# Antibody mutations at the surface of a DUF7768 protein

The target is a DUF7768 domain-containing protein from Actinobacteria bacterium ADurb.Bin444.

Target sequence: MKLIYTAGPYRAATPYDVRRNIERARDVAAALWRMGWAVVCPHANSAHLDGVVPEERFLEGDLEMLRRCDALVLIPGWHVSEGSRAEKAEAERHGIPVYVWPHDGAVLAGEVGATP

Starting Fv, with heavy (HC) and light (LC) chains each numbered sequentially: VH: QVQLQHSGGGLEQPGGSLRISCAASGFTFSRGRMSWVRQAPGKGLQWVSTIFGSQENIHYADSVRGRFTVSRDTSKNMVYLQMNSLRVEDTALYYCVKVYKEEEFWGQGTLVTVSS VL: DIQMTQSPATLSVSPGETVTLSCRASQSVYFYLAWYRHKAGQAPMILVSGTSNRASGAPARFSGSGYGTEFTLTITSLQSEDFAVYYCLQYYDFKFTFGQGTKVEVK

Folding the sequences together gives this model.
């Protein structure tokens, strides 16, 4: 089973917009699960844990999870997210393939292929 | 079985053009980091260029920028190096290299000779 | 560009010895450092990536260490195939750069 990391905006000016960012990431994760990917979605992973540790600990942990994934997909808005740009660079340095949602949806489906 | 098959190469005059290519097979993902590395006779390894995905994410060594162009045909799993305005200094064995996480694969290389 | 300087340029040693090769970066590359062995007539072989992560298929006698600007590759109990040229490569900056190489030759 292939493991994919979703990267996209999380922080926003209002709690409402943070929630919207989380929901968008979860929607992409759901689509990827349906294709046959196993999904690491940091937005879903830490949504209820804000404040348990300093934010940099979550960022460090997210990069560790990314390094263990087989692929990374970028969610709309990633260009303006420092975290998403850092995740893209890390994937590139580790030779982890980078995809762009939704443009690469068909390519992503093809990468996991039909599994018995 | 992962394989990188070189094609192209040969003899050309200074100022001429040549295209070399690398066919990738047996890889899990159609995308990923591909590099060209060369070694001139009696010299060390020199990085030439890397393509991370699509055309907007390509980097070149200063010695070849503006003269060499990397392109990718993902439908054929091919990476090309178009070499224009060739110089005697471009004479080298050219390797294609694909990286996926902790795994790195090298082709056997193709010789490009530039002489009058 | 980030310059990578290897030392020594040449090292003359006997089989079975333990050696340490050095690589210095002109600015921090953090841990984004790889080591290669290149035997004449063959494609280069990656030995270590991420400073200390031994590559798949690389012999256990190779180990790397360092961080930032100074890095080492240690080869324990040199074998006949280890008499070759060794390169370090930084891949922190996307204009990748190799060191000039260290030749390890039989004494």

All structures and binding effects here come from computational prediction, not laboratory measurement.

## Round 1

HC p.Phe52Trp / LC p.Phe31Met / LC p.Tyr32Val greatly underperforms the starting design in silico, yielding no reliable pose. Originally, HC Phe52 rests against target Glu92, while LC Tyr32 hydrogen-bonds to target Glu90 and lies against Arg93. Valine lacks that reach and hydroxyl, a plausible contributor.

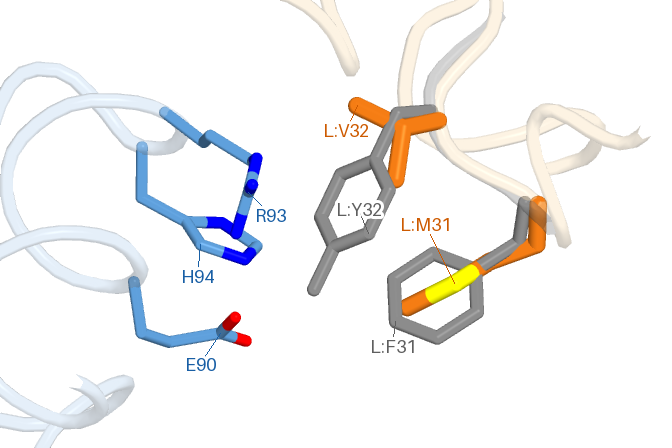
LC p.Tyr32Val / LC p.Phe31Met overlaid on the earlier pose near target Glu90, Arg93 and His94, with old side chains gray, new ones orange and target residues blue. These views use one predicted model apiece and draw its polar contacts as dashes; the text follows the consensus of the predictions, so the two can differ.

## Round 2

HC p.Phe29Pro / LC p.Phe94Tyr is predicted to bind far worse. HC Phe29 spans target Lys2, Trp37, Asp70, Pro97 and Glu111; proline only grazes Glu111. LC Tyr94 largely loses phenylalanine's contact with the target's Ala89, Glu92 and Arg93. The starting design remains the running best.

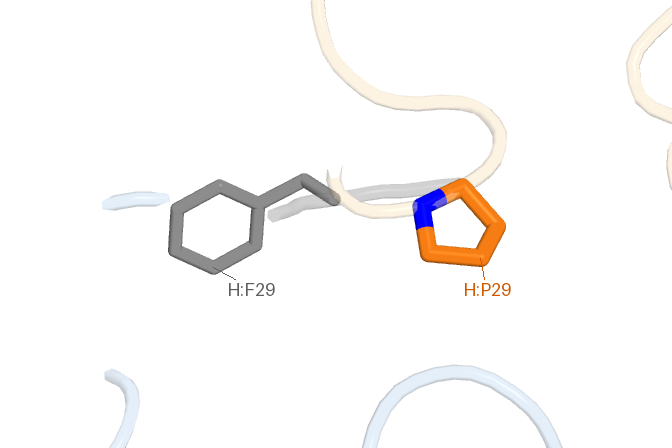
HC p.Phe29Pro, with the old binder overlaid on the new pose.

## Round 3

With HC p.Tyr100Arg / LC p.Tyr32Trp / LC p.Phe94Tyr, the modelled interaction gets much weaker, and docking is uncertain. The mutations remove the tyrosine hydroxyls that bond to target Asp70 and Glu90. Arginine could in principle pair with Asp70, but no such rescue is evident.

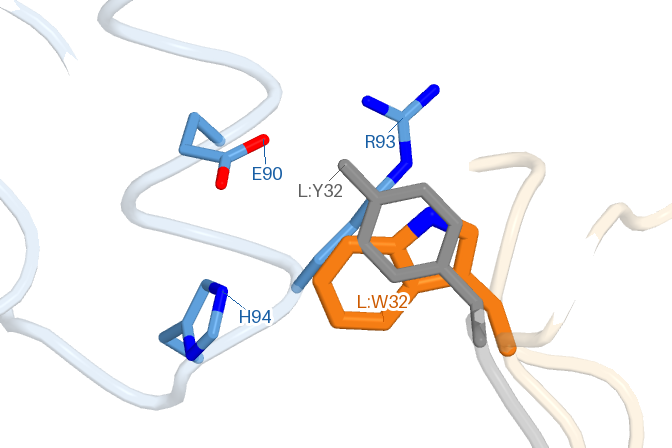
LC p.Tyr32Trp beside target Glu90, Arg93 and His94.

## Round 4

The predicted effect of HC p.Arg33Ala / HC p.Phe52Tyr / LC p.Tyr92Lys is strongly negative. HC Arg33 and the LC Tyr92 backbone both hydrogen-bond to target Arg93. Alanine cannot replace arginine's bond, a possible cause, though no dependable pose emerges to show it.

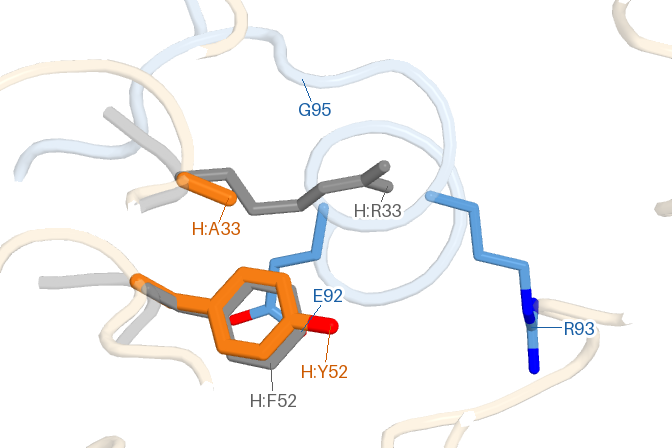
HC p.Arg33Ala / HC p.Phe52Tyr overlaid on the earlier pose near target Glu92, Arg93 and Gly95.

## Round 5

LC p.Tyr91His / LC p.Tyr92Arg underperforms badly in silico. Both tyrosines lie against target Arg93, and aromatic rings generally suit arginine's flat, charged end. A smaller polar ring and a like charge may suit it less, but the variant cannot be placed with confidence.

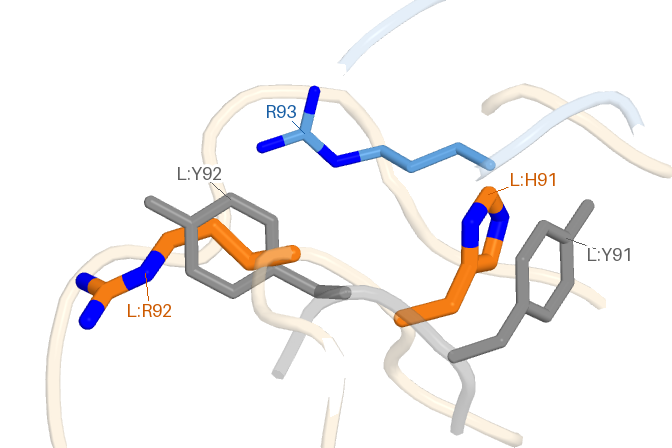
LC p.Tyr92Arg / LC p.Tyr91His beside target Arg93.

## Round 6

HC p.Ser30Trp / LC p.Tyr91Trp is also predicted to bind much worse, without a settled pose. HC Ser30 hydrogen-bonds to target Glu111, and LC Tyr91 contacts target Arg93; tryptophan may be too bulky at either site. The starting design still stands.

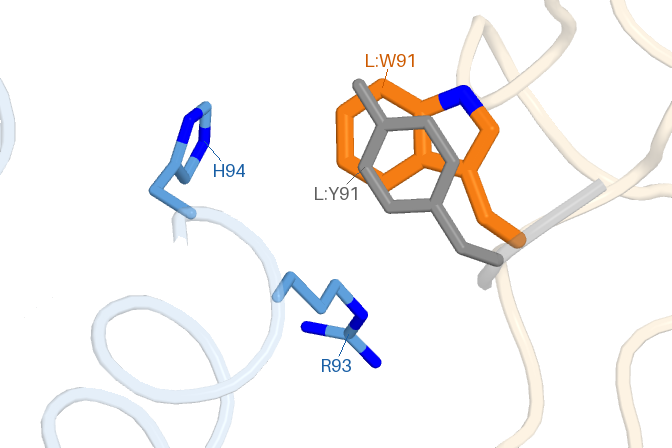
LC p.Tyr91Trp beside target Arg93 and His94.

## Round 7

HC p.Ser30Tyr / HC p.Val99Lys outperforms the starting design in silico and becomes the running best. HC Val99 only skims target Gly95, whereas the longer lysine reaches target His94. HC Tyr30 gives up serine's bonds to target Glu111, and HC Lys101 loses its salt bridge to target Asp70, so the contacts explain the gain poorly.

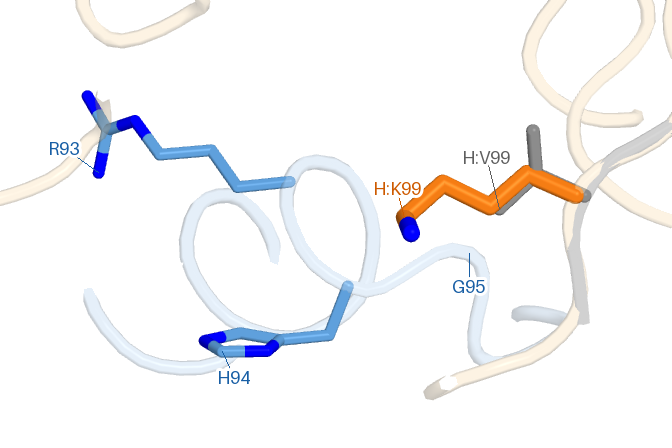
HC p.Val99Lys beside target Arg93, His94 and Gly95.

## Round 8

The modelled interaction weakens sharply with HC p.Asn57Lys / LC p.Tyr32Trp, which is discarded. HC Lys57 loses asparagine's hydrogen bond to target Glu92, despite its complementary charge. LC Trp32 contacts target Arg93 and His94 but drops the bond to Glu90. A new salt bridge between HC Glu56 and target Lys88 apparently cannot compensate.

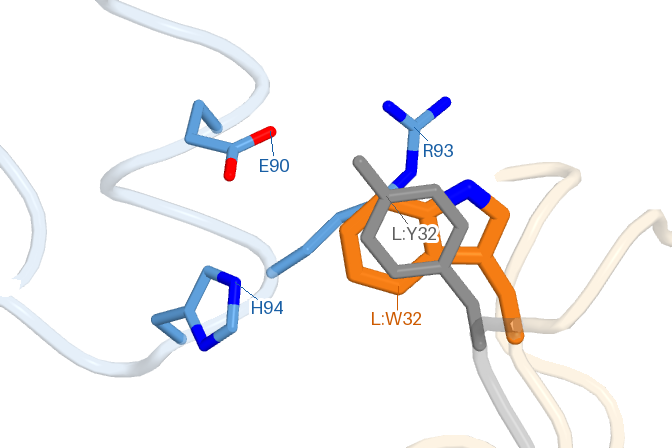
LC p.Tyr32Trp beside target Glu90, Arg93 and His94.

## Round 9

HC p.Phe29Val / HC p.Arg33Ser / HC p.Phe52Tyr falls far short of the running best in silico. HC Val29 loses phenylalanine's broad contact, and HC Ser33 no longer reaches the target Arg93 backbone. HC Tyr52 stays against target Glu92 and adds a backbone bond to Val98, but the pose shifts and HC Arg31 loses its salt bridge to target Asp104.

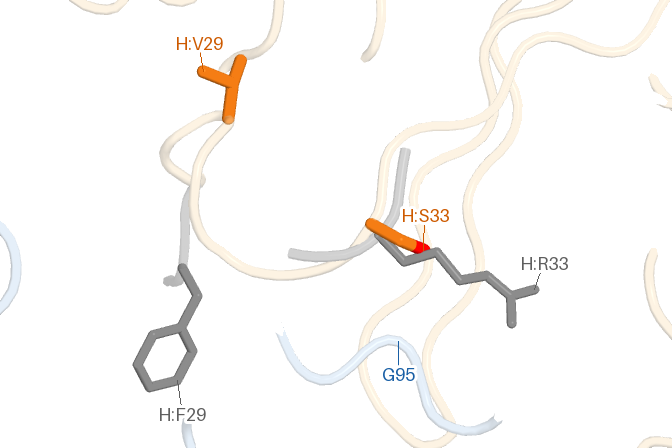
HC p.Phe29Val / HC p.Arg33Ser near target Gly95, with the old binder overlaid on the new pose.

## Round 10

For HC p.Gly32Arg / HC p.Tyr100Asp / LC p.Phe96Leu, the predicted effect is positive, and all are kept. Where glycine hardly meets target Pro97, HC Arg32 lies against it, hydrogen-bonds to target Tyr99 and forms a salt bridge with Glu111. HC Tyr30 also engages target Tyr99 and Asp104. These gains seem to outweigh HC Asp100 abandoning target Asp70 and Pro97, and HC Phe29 losing much of its contact. LC position 96 has no lasting contact either way.

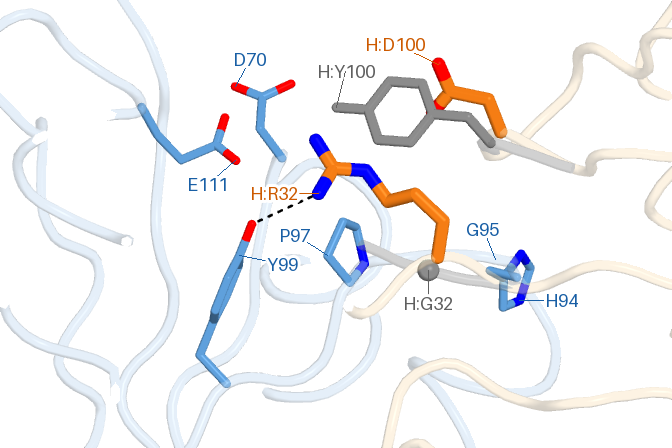
HC p.Tyr100Asp / HC p.Gly32Arg among target Asp70, His94, Gly95, Pro97, Tyr99 and Glu111.

## Round 11

HC p.Thr28His / HC p.Arg33Asp is predicted to bind far worse and is dropped. HC Thr28 has little contact to lose. HC Asp33, however, cannot donate arginine's hydrogen bond to the target Arg93 backbone and puts negative charge near target Glu92, making it the likelier cause.

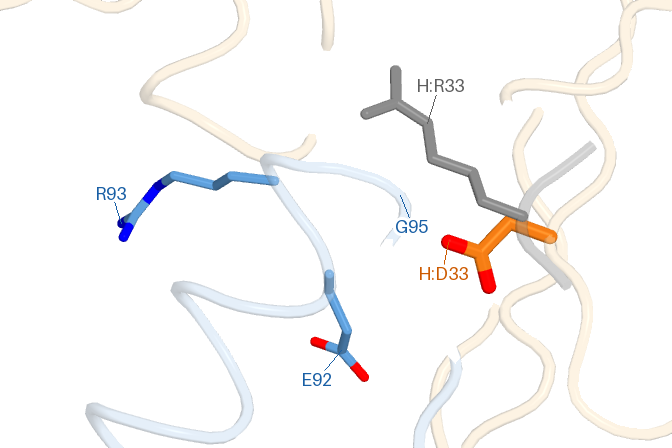
HC p.Arg33Asp beside target Glu92, Arg93 and Gly95.

## Round 12

HC p.Arg32Gly / HC p.Lys99Val heavily underperforms in silico, leaving no trustworthy pose. These reversions remove the side chains that reach target Tyr99, Glu111 and His94. At least one appears important in this background, and the running best retains both.

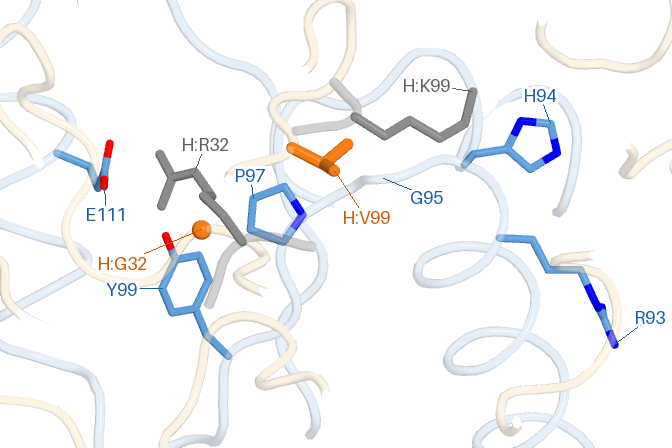
HC p.Arg32Gly / HC p.Lys99Val near target Arg93, His94, Gly95, Pro97, Tyr99 and Glu111.

## Round 13

With LC p.Tyr91Phe, the modelled interaction gets stronger, giving a new running best. The ring stays against target Arg93 and now meets His94, while LC Phe31 gains contact with target Arg67. Removing a hydroxyl that makes no bond to the target may let the ring settle closer.

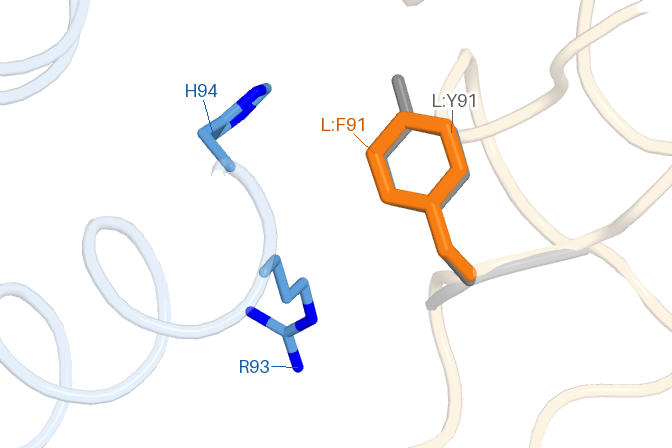
LC p.Tyr91Phe beside target Arg93 and His94.

## Round 14

HC p.Phe52His / HC p.Ser54Gln is predicted to bind worse and is set aside. HC His52 still contacts target Glu92, but HC Gln54 loses serine's hydrogen bond to it, perhaps because it is too long. HC Arg31 also loses its bond to the target Val98 backbone.

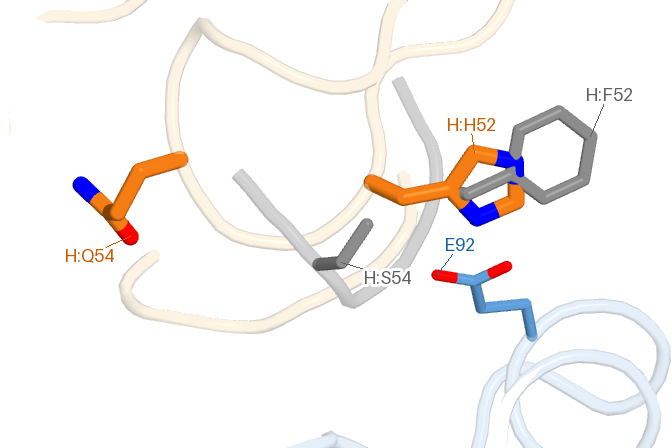
HC p.Ser54Gln / HC p.Phe52His near target Glu92, with the old binder overlaid on the new pose.

## Round 15

The predicted effect of LC p.Tyr92Lys is roughly neutral, so the running best is unchanged. Ring contact with target Arg93 disappears, but the backbone hydrogen bond survives. This position apparently works mainly through its backbone.

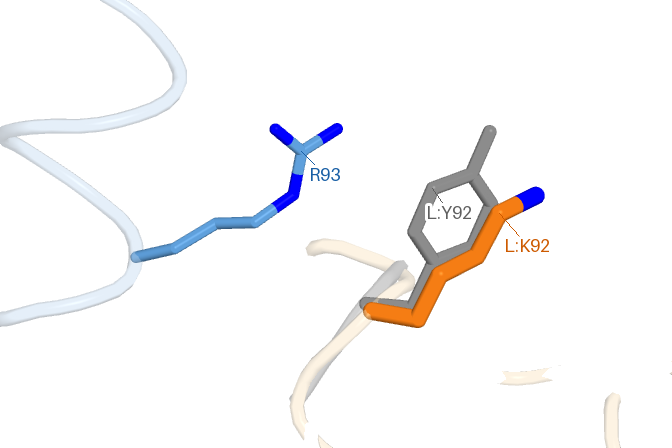
LC p.Tyr92Lys beside target Arg93.

## Round 16

HC p.Phe52Tyr / HC p.Asp100Phe / LC p.Tyr92Lys outperforms the running best in silico and replaces it. Where aspartate makes only glancing contact, HC Phe100 lies against target Asp70, Ile96, Pro97 and Pro116, a largely nonpolar patch suited to a ring. HC Gly26, Phe27 and Arg32 newly engage target Thr115, though HC Lys99 leaves target His94. HC Tyr52 keeps its contact with target Glu92, and LC Lys92 its backbone bond. HC Phe100 is therefore the likeliest contributor, although it is not tested alone.

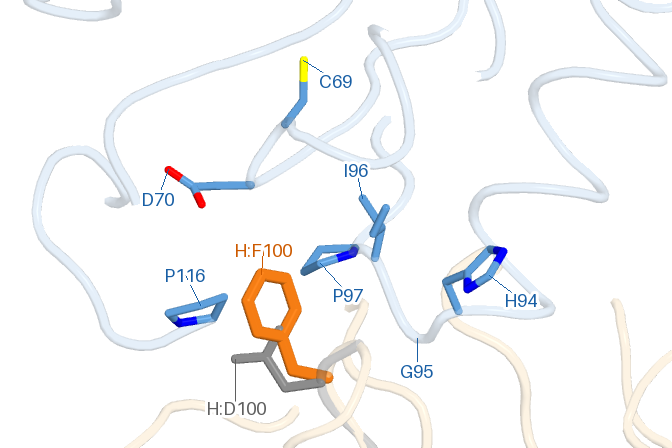
HC p.Asp100Phe among target Cys69, Asp70, His94, Gly95, Ile96, Pro97 and Pro116.

## Round 17

The modelled interaction becomes much weaker with HC p.Gly53Ala / LC p.Phe91Val / LC p.Phe94Leu, which is rejected. HC Ala53 gains contact with target Pro97 and Val98. However, LC Val91 scarcely reaches target Arg93, LC Leu94 loses target Ala89 and Glu92, and the contacts with target Thr115 go. The smaller side chains probably cover the target helix less well than rings.

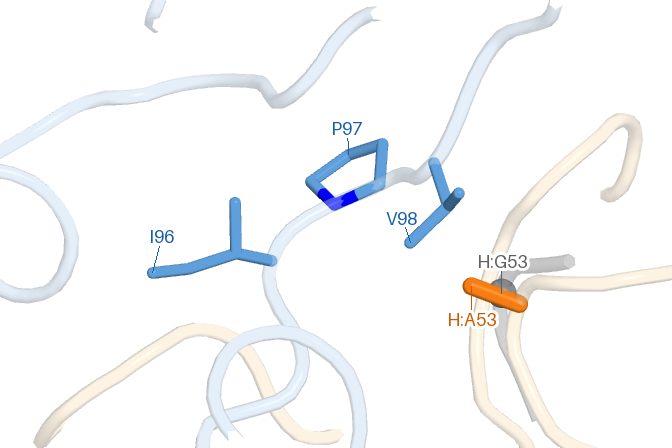
HC p.Gly53Ala beside target Ile96, Pro97 and Val98.

## What the target wants from a binder

The best design comes from round 16. It has a confidently modelled interface and is predicted to bind far better than the start. It carries HC p.Ser30Tyr / HC p.Gly32Arg / HC p.Phe52Tyr / HC p.Val99Lys / HC p.Tyr100Phe / LC p.Tyr91Phe / LC p.Tyr92Lys / LC p.Phe96Leu.

Final sequence: VH: QVQLQHSGGGLEQPGGSLRISCAASGFTFYRRRMSWVRQAPGKGLQWVSTIYGSQENIHYADSVRGRFTVSRDTSKNMVYLQMNSLRVEDTALYYCVKKFKEEEFWGQGTLVTVSS VL: DIQMTQSPATLSVSPGETVTLSCRASQSVYFYLAWYRHKAGQAPMILVSGTSNRASGAPARFSGSGYGTEFTLTITSLQSEDFAVYYCLQFKDFKLTFGQGTKVEVK

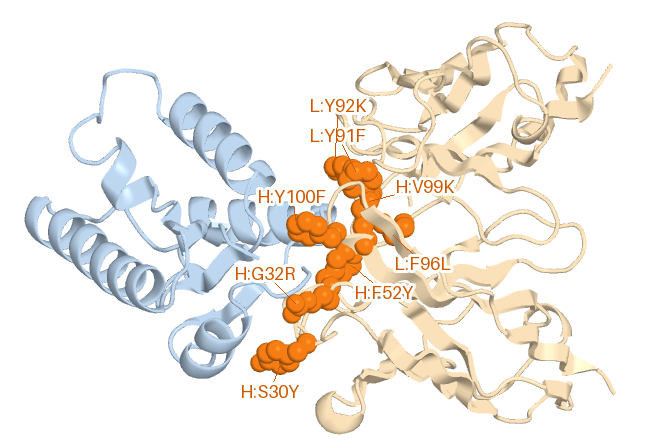
The final complex, with the target pale blue, the binder pale orange and side chains that differ from the start as orange spheres.

Along the target helix from Ala89 to His94, the predictions favor aromatic cover: tyrosine at LC 32, bonded to target Glu90, and phenylalanine at LC 91 and 94. LC 92 tolerates lysine, which preserves its backbone bond. Target Glu92 suits a ring at HC 52 and short hydrogen-bond donors at HC Ser54 and Asn57.

Elsewhere, they favor long, positive side chains. HC Arg31 and Arg32 pair with target Asp104 and Glu111, while HC Arg33 and Lys101 bond to the target backbone at Arg93 and around Arg68. Rings complete the interface, with HC Tyr30 on target Asp104 and Val107, and HC Phe100 on target Ile96, Pro97 and Pro116.

The predictions discourage shortening HC Arg33, replacing LC Tyr32 or Phe94, lengthening HC Ser54 or Asn57, and placing histidine, tryptophan or valine at LC 91. These cautions all come from combined mutations, so each is an inference.